Designing a minibinder for the BppU N-terminal domain

A lone tryptophan sits on a strand of our target, the BppU N-terminal domain-containing protein, and the starting design, a 76-residue minibinder, lays a strand of its own alongside it. The structures and binding effects described here come from prediction, and none has been measured.

Target sequence: MAGLHNVEIIQGSTFTLEIQWKDASDTPISLDGMLINMQIRKSFEDNDTPLIDLSLGNGITYTGDIGGMIITIPANITRNLKQSTAKYDIEITNGDQVINLLRGNVNIIGEITR

Starting binder: QRSRVVPVPRGGGEQYLYVRVRFTKEQRRHIRETLRRWVVKNARLAAEDPEDYQDTLNSILEFLAEDAEVEAEEQQ

Structure prediction before any mutation:
């Protein structure tokens, strides 16, 4: 099933999440030929447009290490996210198989004083 | 920056994700100040969605504890 990891996004700051996927022997697992998608949604609204919708080449890139990916949400986007608690997942597609790799809460935190 | 190891249960054995959120020292200070204010400002969420509020609060407290350790190491 998916790994569980909660993240914090601060309004107006670039968010960067680095992930490397390894097996039980500490051997990196290749991402070659796989699609990578990440969505952030308000909970329970599966038919609504996600708050954030990233894919390989659009907010997600490889690190250059086997099994490594970097997820980036730029500051000009995080600045416009409303303070809330949301859910996210990262989905890997390998041919006909779809795997939920990671999921958790996203706490979107804003500044109180402006 | 410190990585977290997140287990991913799979048939035949476990896999692992090494997860790191990268922030500069200035960003970490900003986040710490903002998170402290978040706790005070969002107390109403505790009534509206107590489970989600508690999960979020735990994540914030965990981040603050880890950040204090990183800052102490950088002061050496």
């Amino acid at each position: 099933m998916a790994g569980l990891h909660n993240v914090e996004i601060i309004q107006g700051s670039t968010f960067t999440l680095e992930i490397q996927w390894k097996d039980a022997s500490d051997t990196p697992i290749s991402l070659d030929g796989m699609l990578i998608n990440m969505q952030i949604r308000k909970s329970f609204e599966d038919n609504d447009t996600p708050l954030i919708d990233l894919s390989l080449g659009n907010g997600i890139t490889y690190t250059g290490d086997i099994g490594g990916m970097i997820i980036t949400i730029p500051a000009n986007i995080t600045r416009n996210l409303k303070q809330s608690t949301a859910k996210y997942d990262i989905e890997i597609t390998n041919g006909d198989q779809v795997i939920n790799l990671l999921r958790g809460n996203v706490n979107i935190i804003g500044e109180i004083t402006r | 920056q410190r990585s977290r190891v997140v287990p991913v249960p799979r048939g035949g054995g476990e896999q692992y994700l090494y997860v790191r959120v990268r922030f500069t020292k200035e960003q970490r200070r900003h986040i710490r100040e903002t998170l402290r204010r978040w706790v005070v400002k969002n107390a109403r969420l505790a009534a509206e969605d107590p489970e989600d509020y508690q999960d979020t609060l735990n994540s914030i407290l965990e981040f603050l504890a880890e950040d204090a350790e990183v800052e102490a190491e950088e002061q050496q």

That tryptophan is the target's Trp21. The binder's second strand forms backbone hydrogen bonds with target Thr16, Glu18, Gln20, Lys22 and Ala24, while its first helix rests against target Ile10, Ile109 and Ile112. A script chooses the mutations, and each mutant is built from and compared with the best design so far, the incumbent.

The first mutant changes valine 19 to threonine, on the binder's second strand, and is predicted to be deleterious. Val19 packs against target His5 and Leu17, whereas the mutant cannot be placed on the target with confidence. Threonine has nearly the same shape but trades a methyl for a hydroxyl, which probably suits this partly greasy spot poorly.

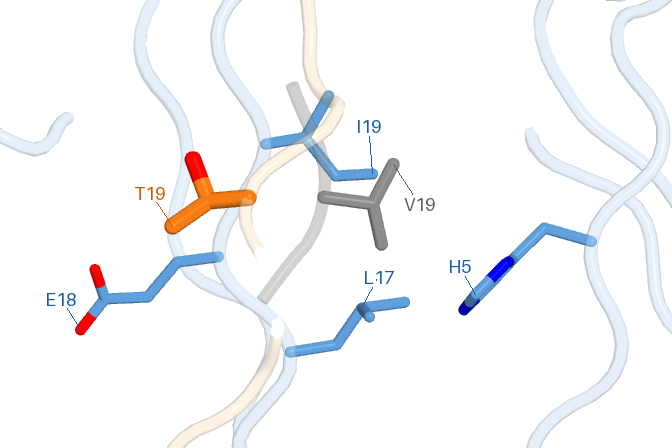
Valine 19 (gray) to threonine (orange), overlaid on the incumbent's pose, with target His5, Leu17, Glu18 and Ile19 in blue. Here and below, any dashes link polar atoms that lie close in one sampled model; some don't hold up in repeat predictions, and the text doesn't count them.

Glutamine 15 to lysine, on the same strand, is expected to reduce affinity. The glutamine hydrogen bonds to target Trp21 and lies against it, Asp23 and Ile29. No reliable complex emerges with lysine, so the reason is a guess: a long, charged side chain may be unable to reproduce the amide's fit.

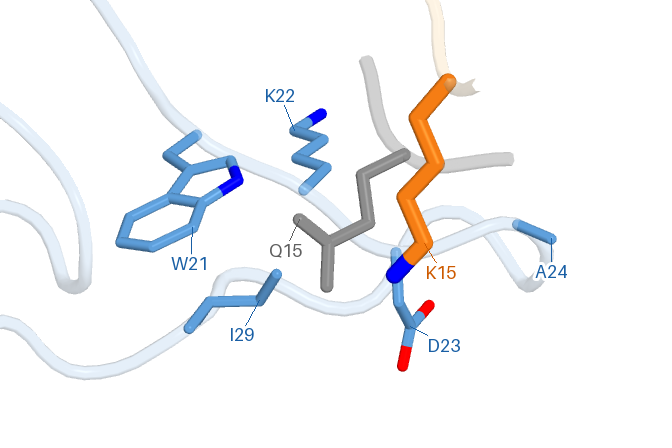
Glutamine 15 to lysine, overlaid on the incumbent's pose beside target Trp21, Asp23 and Ile29.

Next door, glutamate 14 to glutamine is predicted to be neutral. Both residues bond to target Ala24 through the backbone, which needs no side-chain charge. A distant hydrogen bond from binder Ser59 to target Asn6 disappears at no evident cost. The starting design remains the incumbent.

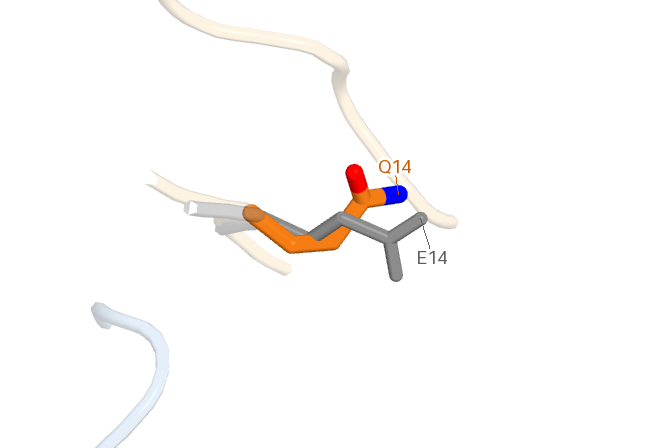
Glutamate 14 to glutamine, with no target residue near enough to draw.

With valine 19 to serine, the binder is less likely to bind, by the model. Its position on the target becomes uncertain, as it does with threonine. Both results suggest that the surface at target His5 and Leu17 prefers a nonpolar partner to a hydroxyl.

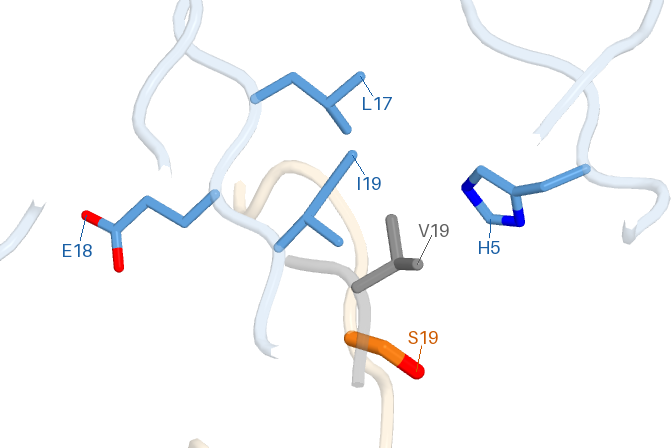
Valine 19 to serine, overlaid on the incumbent's pose near target His5 and Leu17.

Arginine 20 to serine, valine 21 to lysine and arginine 37 to alanine are together computed to be unfavorable, and yield no trustworthy pose. In the incumbent, Arg20 on the second strand forms a salt bridge with target Glu18, Val21 in the following loop grazes target Phe15, Thr16 and Leu17, and Arg37 on the first helix leans on target Ile112. Losing the bridge or putting a charge near nonpolar residues could each hurt, but the effects cannot be separated.

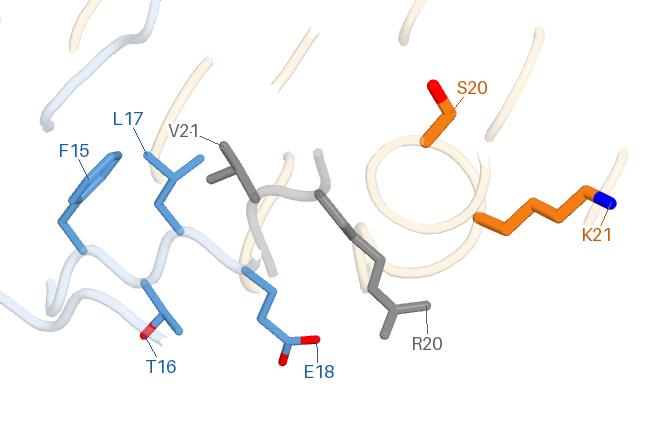
Arginine 20 to serine and valine 21 to lysine, overlaid on the incumbent's pose by target Phe15, Thr16, Leu17 and Glu18.

Phenylalanine 23 to tyrosine, in the loop before the first helix, is expected to enhance affinity greatly. Phenylalanine only brushes target Glu8 and Thr14, while tyrosine packs on Glu8 and hydrogen bonds to its backbone. The added hydroxyl plausibly anchors the ring. Elsewhere, binder Val21, Arg22 and Glu26 pick up packing, and Val19 and Leu35 lose some. This mutant becomes the incumbent.

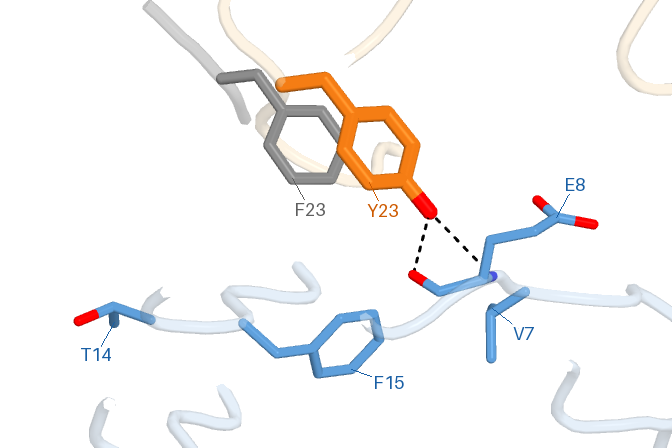
Phenylalanine 23 to tyrosine among target Val7, Glu8, Thr14 and Phe15.

Glutamate 14 to methionine leaves predicted binding about where it was. The backbone bond to target Ala24 survives, although binder Gln15 slips off target Asp23. Side-chain identity again seems to matter little here, and the incumbent keeps its glutamate.

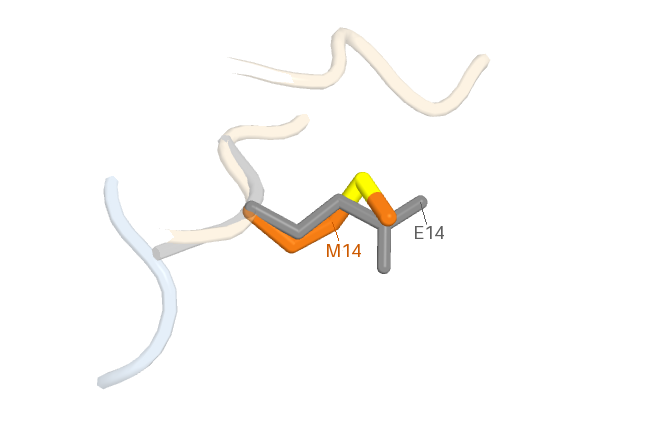
Glutamate 14 to methionine, with no target residue within drawing range.

The combination of glycine 11 to asparagine, threonine 56 to proline and valine 70 to leucine is predicted to be beneficial. Position 11, in a loop, and position 70, on the second helix, make no lasting target contact before or after. On that same helix, Thr56 only skims target Thr85, Asn105 and Asn107, whereas proline sets its ring against Thr85. Binder Leu35 and Trp38 also gain packing on target Ile109, while Val21 and Arg22 shed contacts. The helices may be better seated, but no single mutation can take the credit. All three carry forward.

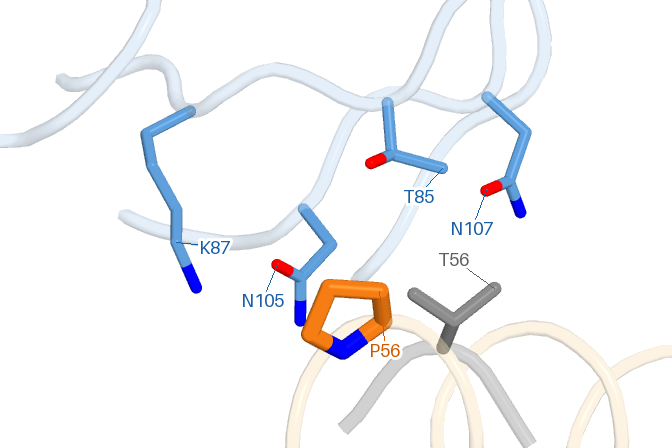
Threonine 56 to proline near target Thr85, Lys87, Asn105 and Asn107.

A mutant carrying proline 7 to alanine, proline 9 to valine and leucine 17 to lysine is far less likely to bind, by the model, and has no dependable placement. On the first strand, Pro7 is just within reach of target Gly3, and Pro9 rests on target Met1. Leu17, on the second, nestles among target Ile19, Trp21, Leu101 and Leu102. A charge in that hydrophobic cluster is the obvious suspect, though removing the prolines could contribute.

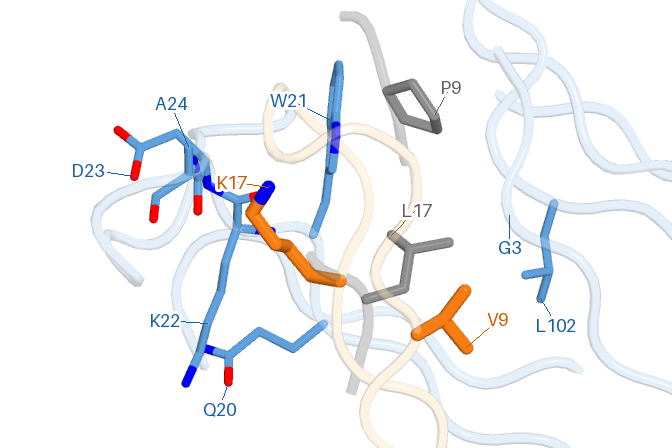
Leucine 17 to lysine and proline 9 to valine, overlaid on the incumbent's pose with target Gly3, Trp21 and Leu102.

Valine 6 to isoleucine, valine 19 to isoleucine and glutamine 27 to alanine are jointly expected to reduce affinity sharply. Ile6 keeps the first strand's contacts with target Gly3, Leu4 and His5, and Ile19 retains target His5 while reaching Leu102. On the first helix, alanine gives up most of Gln27's packing on target Ile10 and Ile112. That loss or crowding by the isoleucines may matter, but the contacts do not clearly explain so large a drop.

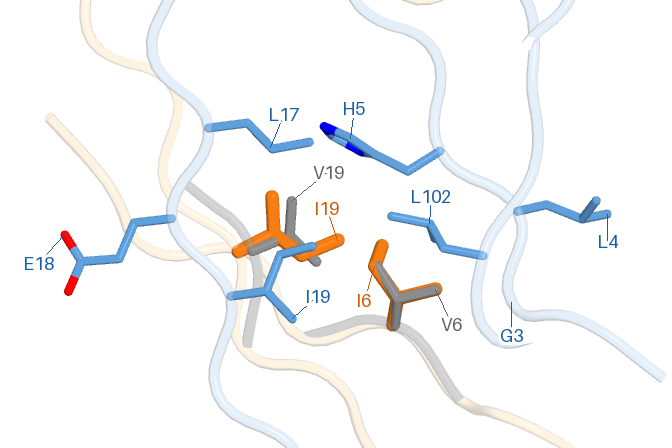
Valines 6 and 19 to isoleucine beside target Gly3, Leu4, His5, Leu17 and Leu102.

Changing arginine 10 to leucine, glutamate 14 to leucine and leucine 35 to glutamine is computed to be unfavorable. Loop residue 10 moves from target Ile99 to Trp21, and residue 14 loses its backbone bond to target Ala24. On the first helix, Gln35 hydrogen bonds to target Glu8 in place of leucine's packing on Asn107 and Ile109. Binder Trp38, Pro56 and Ser59 lose packing too. Loosened helices are one possible cause, though the blame cannot be pinned on one mutation.

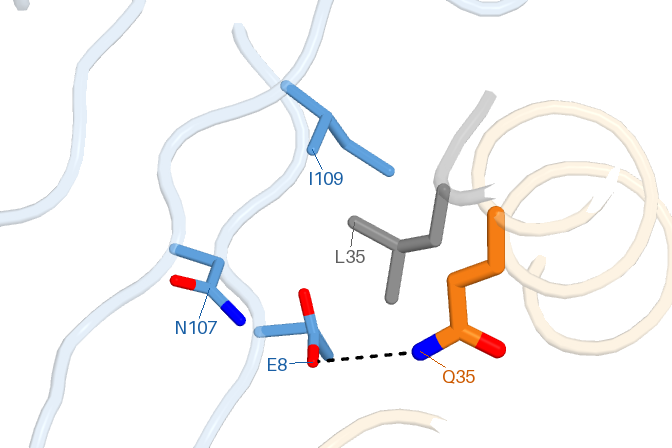
Leucine 35 to glutamine with target Glu8, Asn107 and Ile109.

Tyrosine 23 to arginine is predicted to be strongly deleterious. Arginine still hydrogen bonds to the backbone of target Glu8 but no longer packs against it, and binder Gln27 and His30 lose their hold on target Ile10. New hydrogen bonds elsewhere do not compensate. Taken with phenylalanine, this suggests that the position needs a ring and a hydrogen bond donor together.

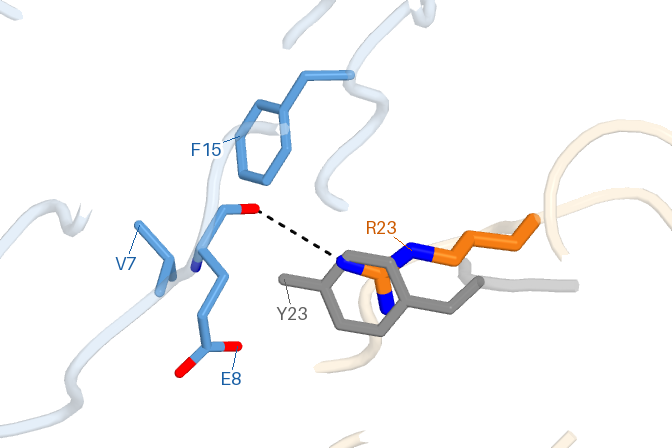
Tyrosine 23 to arginine next to target Val7, Glu8 and Phe15.

On the second helix, isoleucine 60 to glutamine makes the design more likely to bind, by the model. Isoleucine hardly meets target Asn107, whereas glutamine lies against it and hydrogen bonds to it. An amide is probably the better match for another amide. Although binder Asp55 loses a backbone hydrogen bond involving target Asn105, this is the new incumbent.

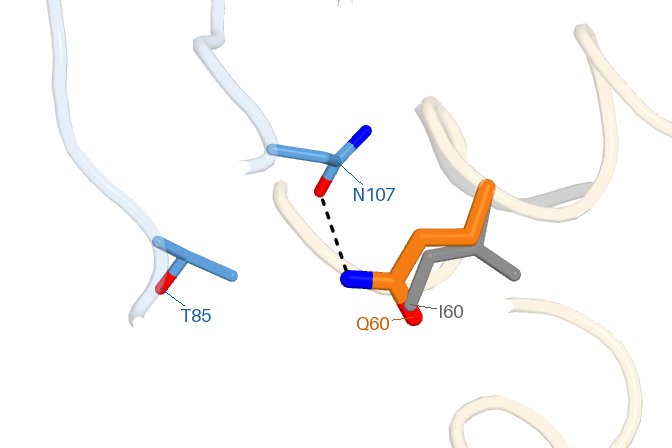
Isoleucine 60 to glutamine near target Thr85 and Asn107.

Aspartate 55 to glutamine, also on the second helix, is computed to make little difference. Aspartate forms a salt bridge with target Lys87 and a hydrogen bond to Asn105, and glutamine keeps only a hydrogen bond to Lys87. A neutral polar partner for the lysine appears sufficient, and the incumbent stands.

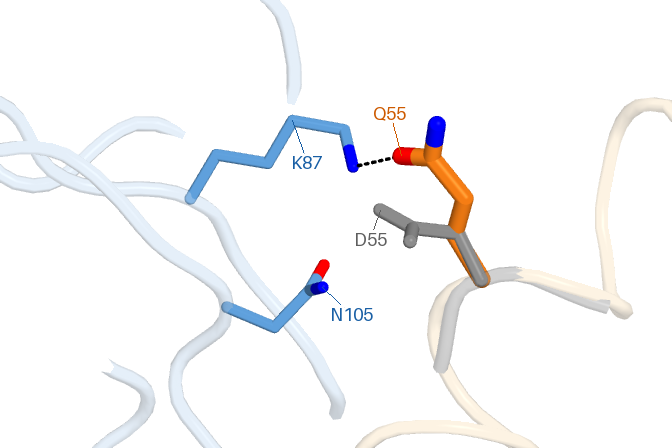
Aspartate 55 to glutamine beside target Lys87 and Asn105.

Glutamate 26 to alanine, on the first helix, is predicted to be neutral. The shorter side chain largely withdraws from target Ile112, but neighboring binder Gln27 now packs there, perhaps covering the loss. The mutation is not kept.

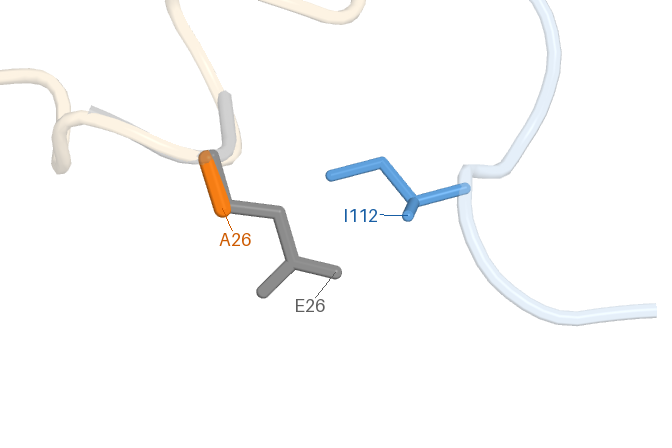
Glutamate 26 to alanine by target Ile112.

Aspartate 55 to phenylalanine is expected to reduce affinity substantially. Phenylalanine packs on target Asn105 and has a backbone hydrogen bond with it, but offers nothing to Lys87. Binder Gln60 also loses its packing on target Asn107 and gains a hydrogen bond to Thr85. Since glutamine is tolerated here, the likely trouble is a bulky ring that leaves the lysine without a polar partner.

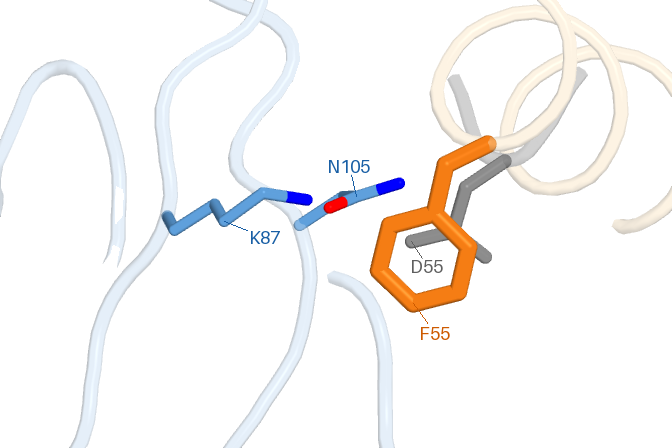
Aspartate 55 to phenylalanine beside target Lys87 and Asn105.

The best design overall carries Asn11, Tyr23, Pro56, Gln60 and Leu70. It is predicted to be far more likely to bind than the start, and its modelled interface is confident.

Final binder: QRSRVVPVPRNGGEQYLYVRVRYTKEQRRHIRETLRRWVVKNARLAAEDPEDYQDPLNSQLEFLAEDAELEAEEQQ

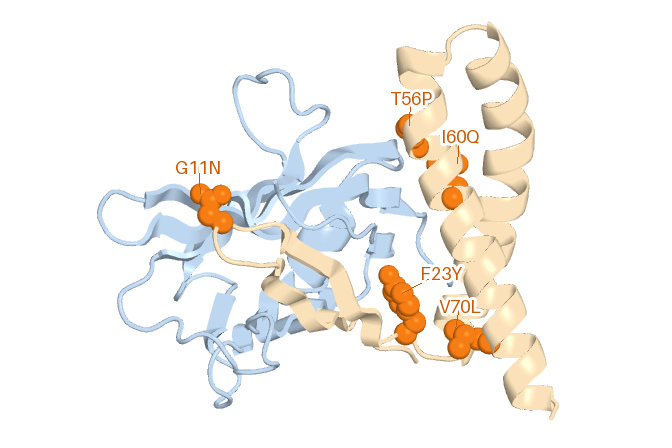
The final complex, with the target pale blue, the binder pale orange and the changed side chains as orange spheres.

For this target, the predictions favor a binder strand paired along target Glu18 to Ala24, with glutamine at binder position 15 against target Trp21 and valine at 19 against target His5. Binder position 23 does best as tyrosine, offering both a ring and a hydrogen bond to target Glu8. On the second helix, they favor an amide at 60 for target Asn107 and an acid or amide at 55 for target Lys87. Binder Leu17 in the target's hydrophobic cluster, Leu35 on target Ile109 and Pro56 on target Thr85 look worth keeping, though each is tested only alongside other mutations. Binder positions 14 and 26 show some tolerance. The choices to avoid, by the model, are lysine at 15, serine or threonine at 19, arginine at 23 and phenylalanine at 55.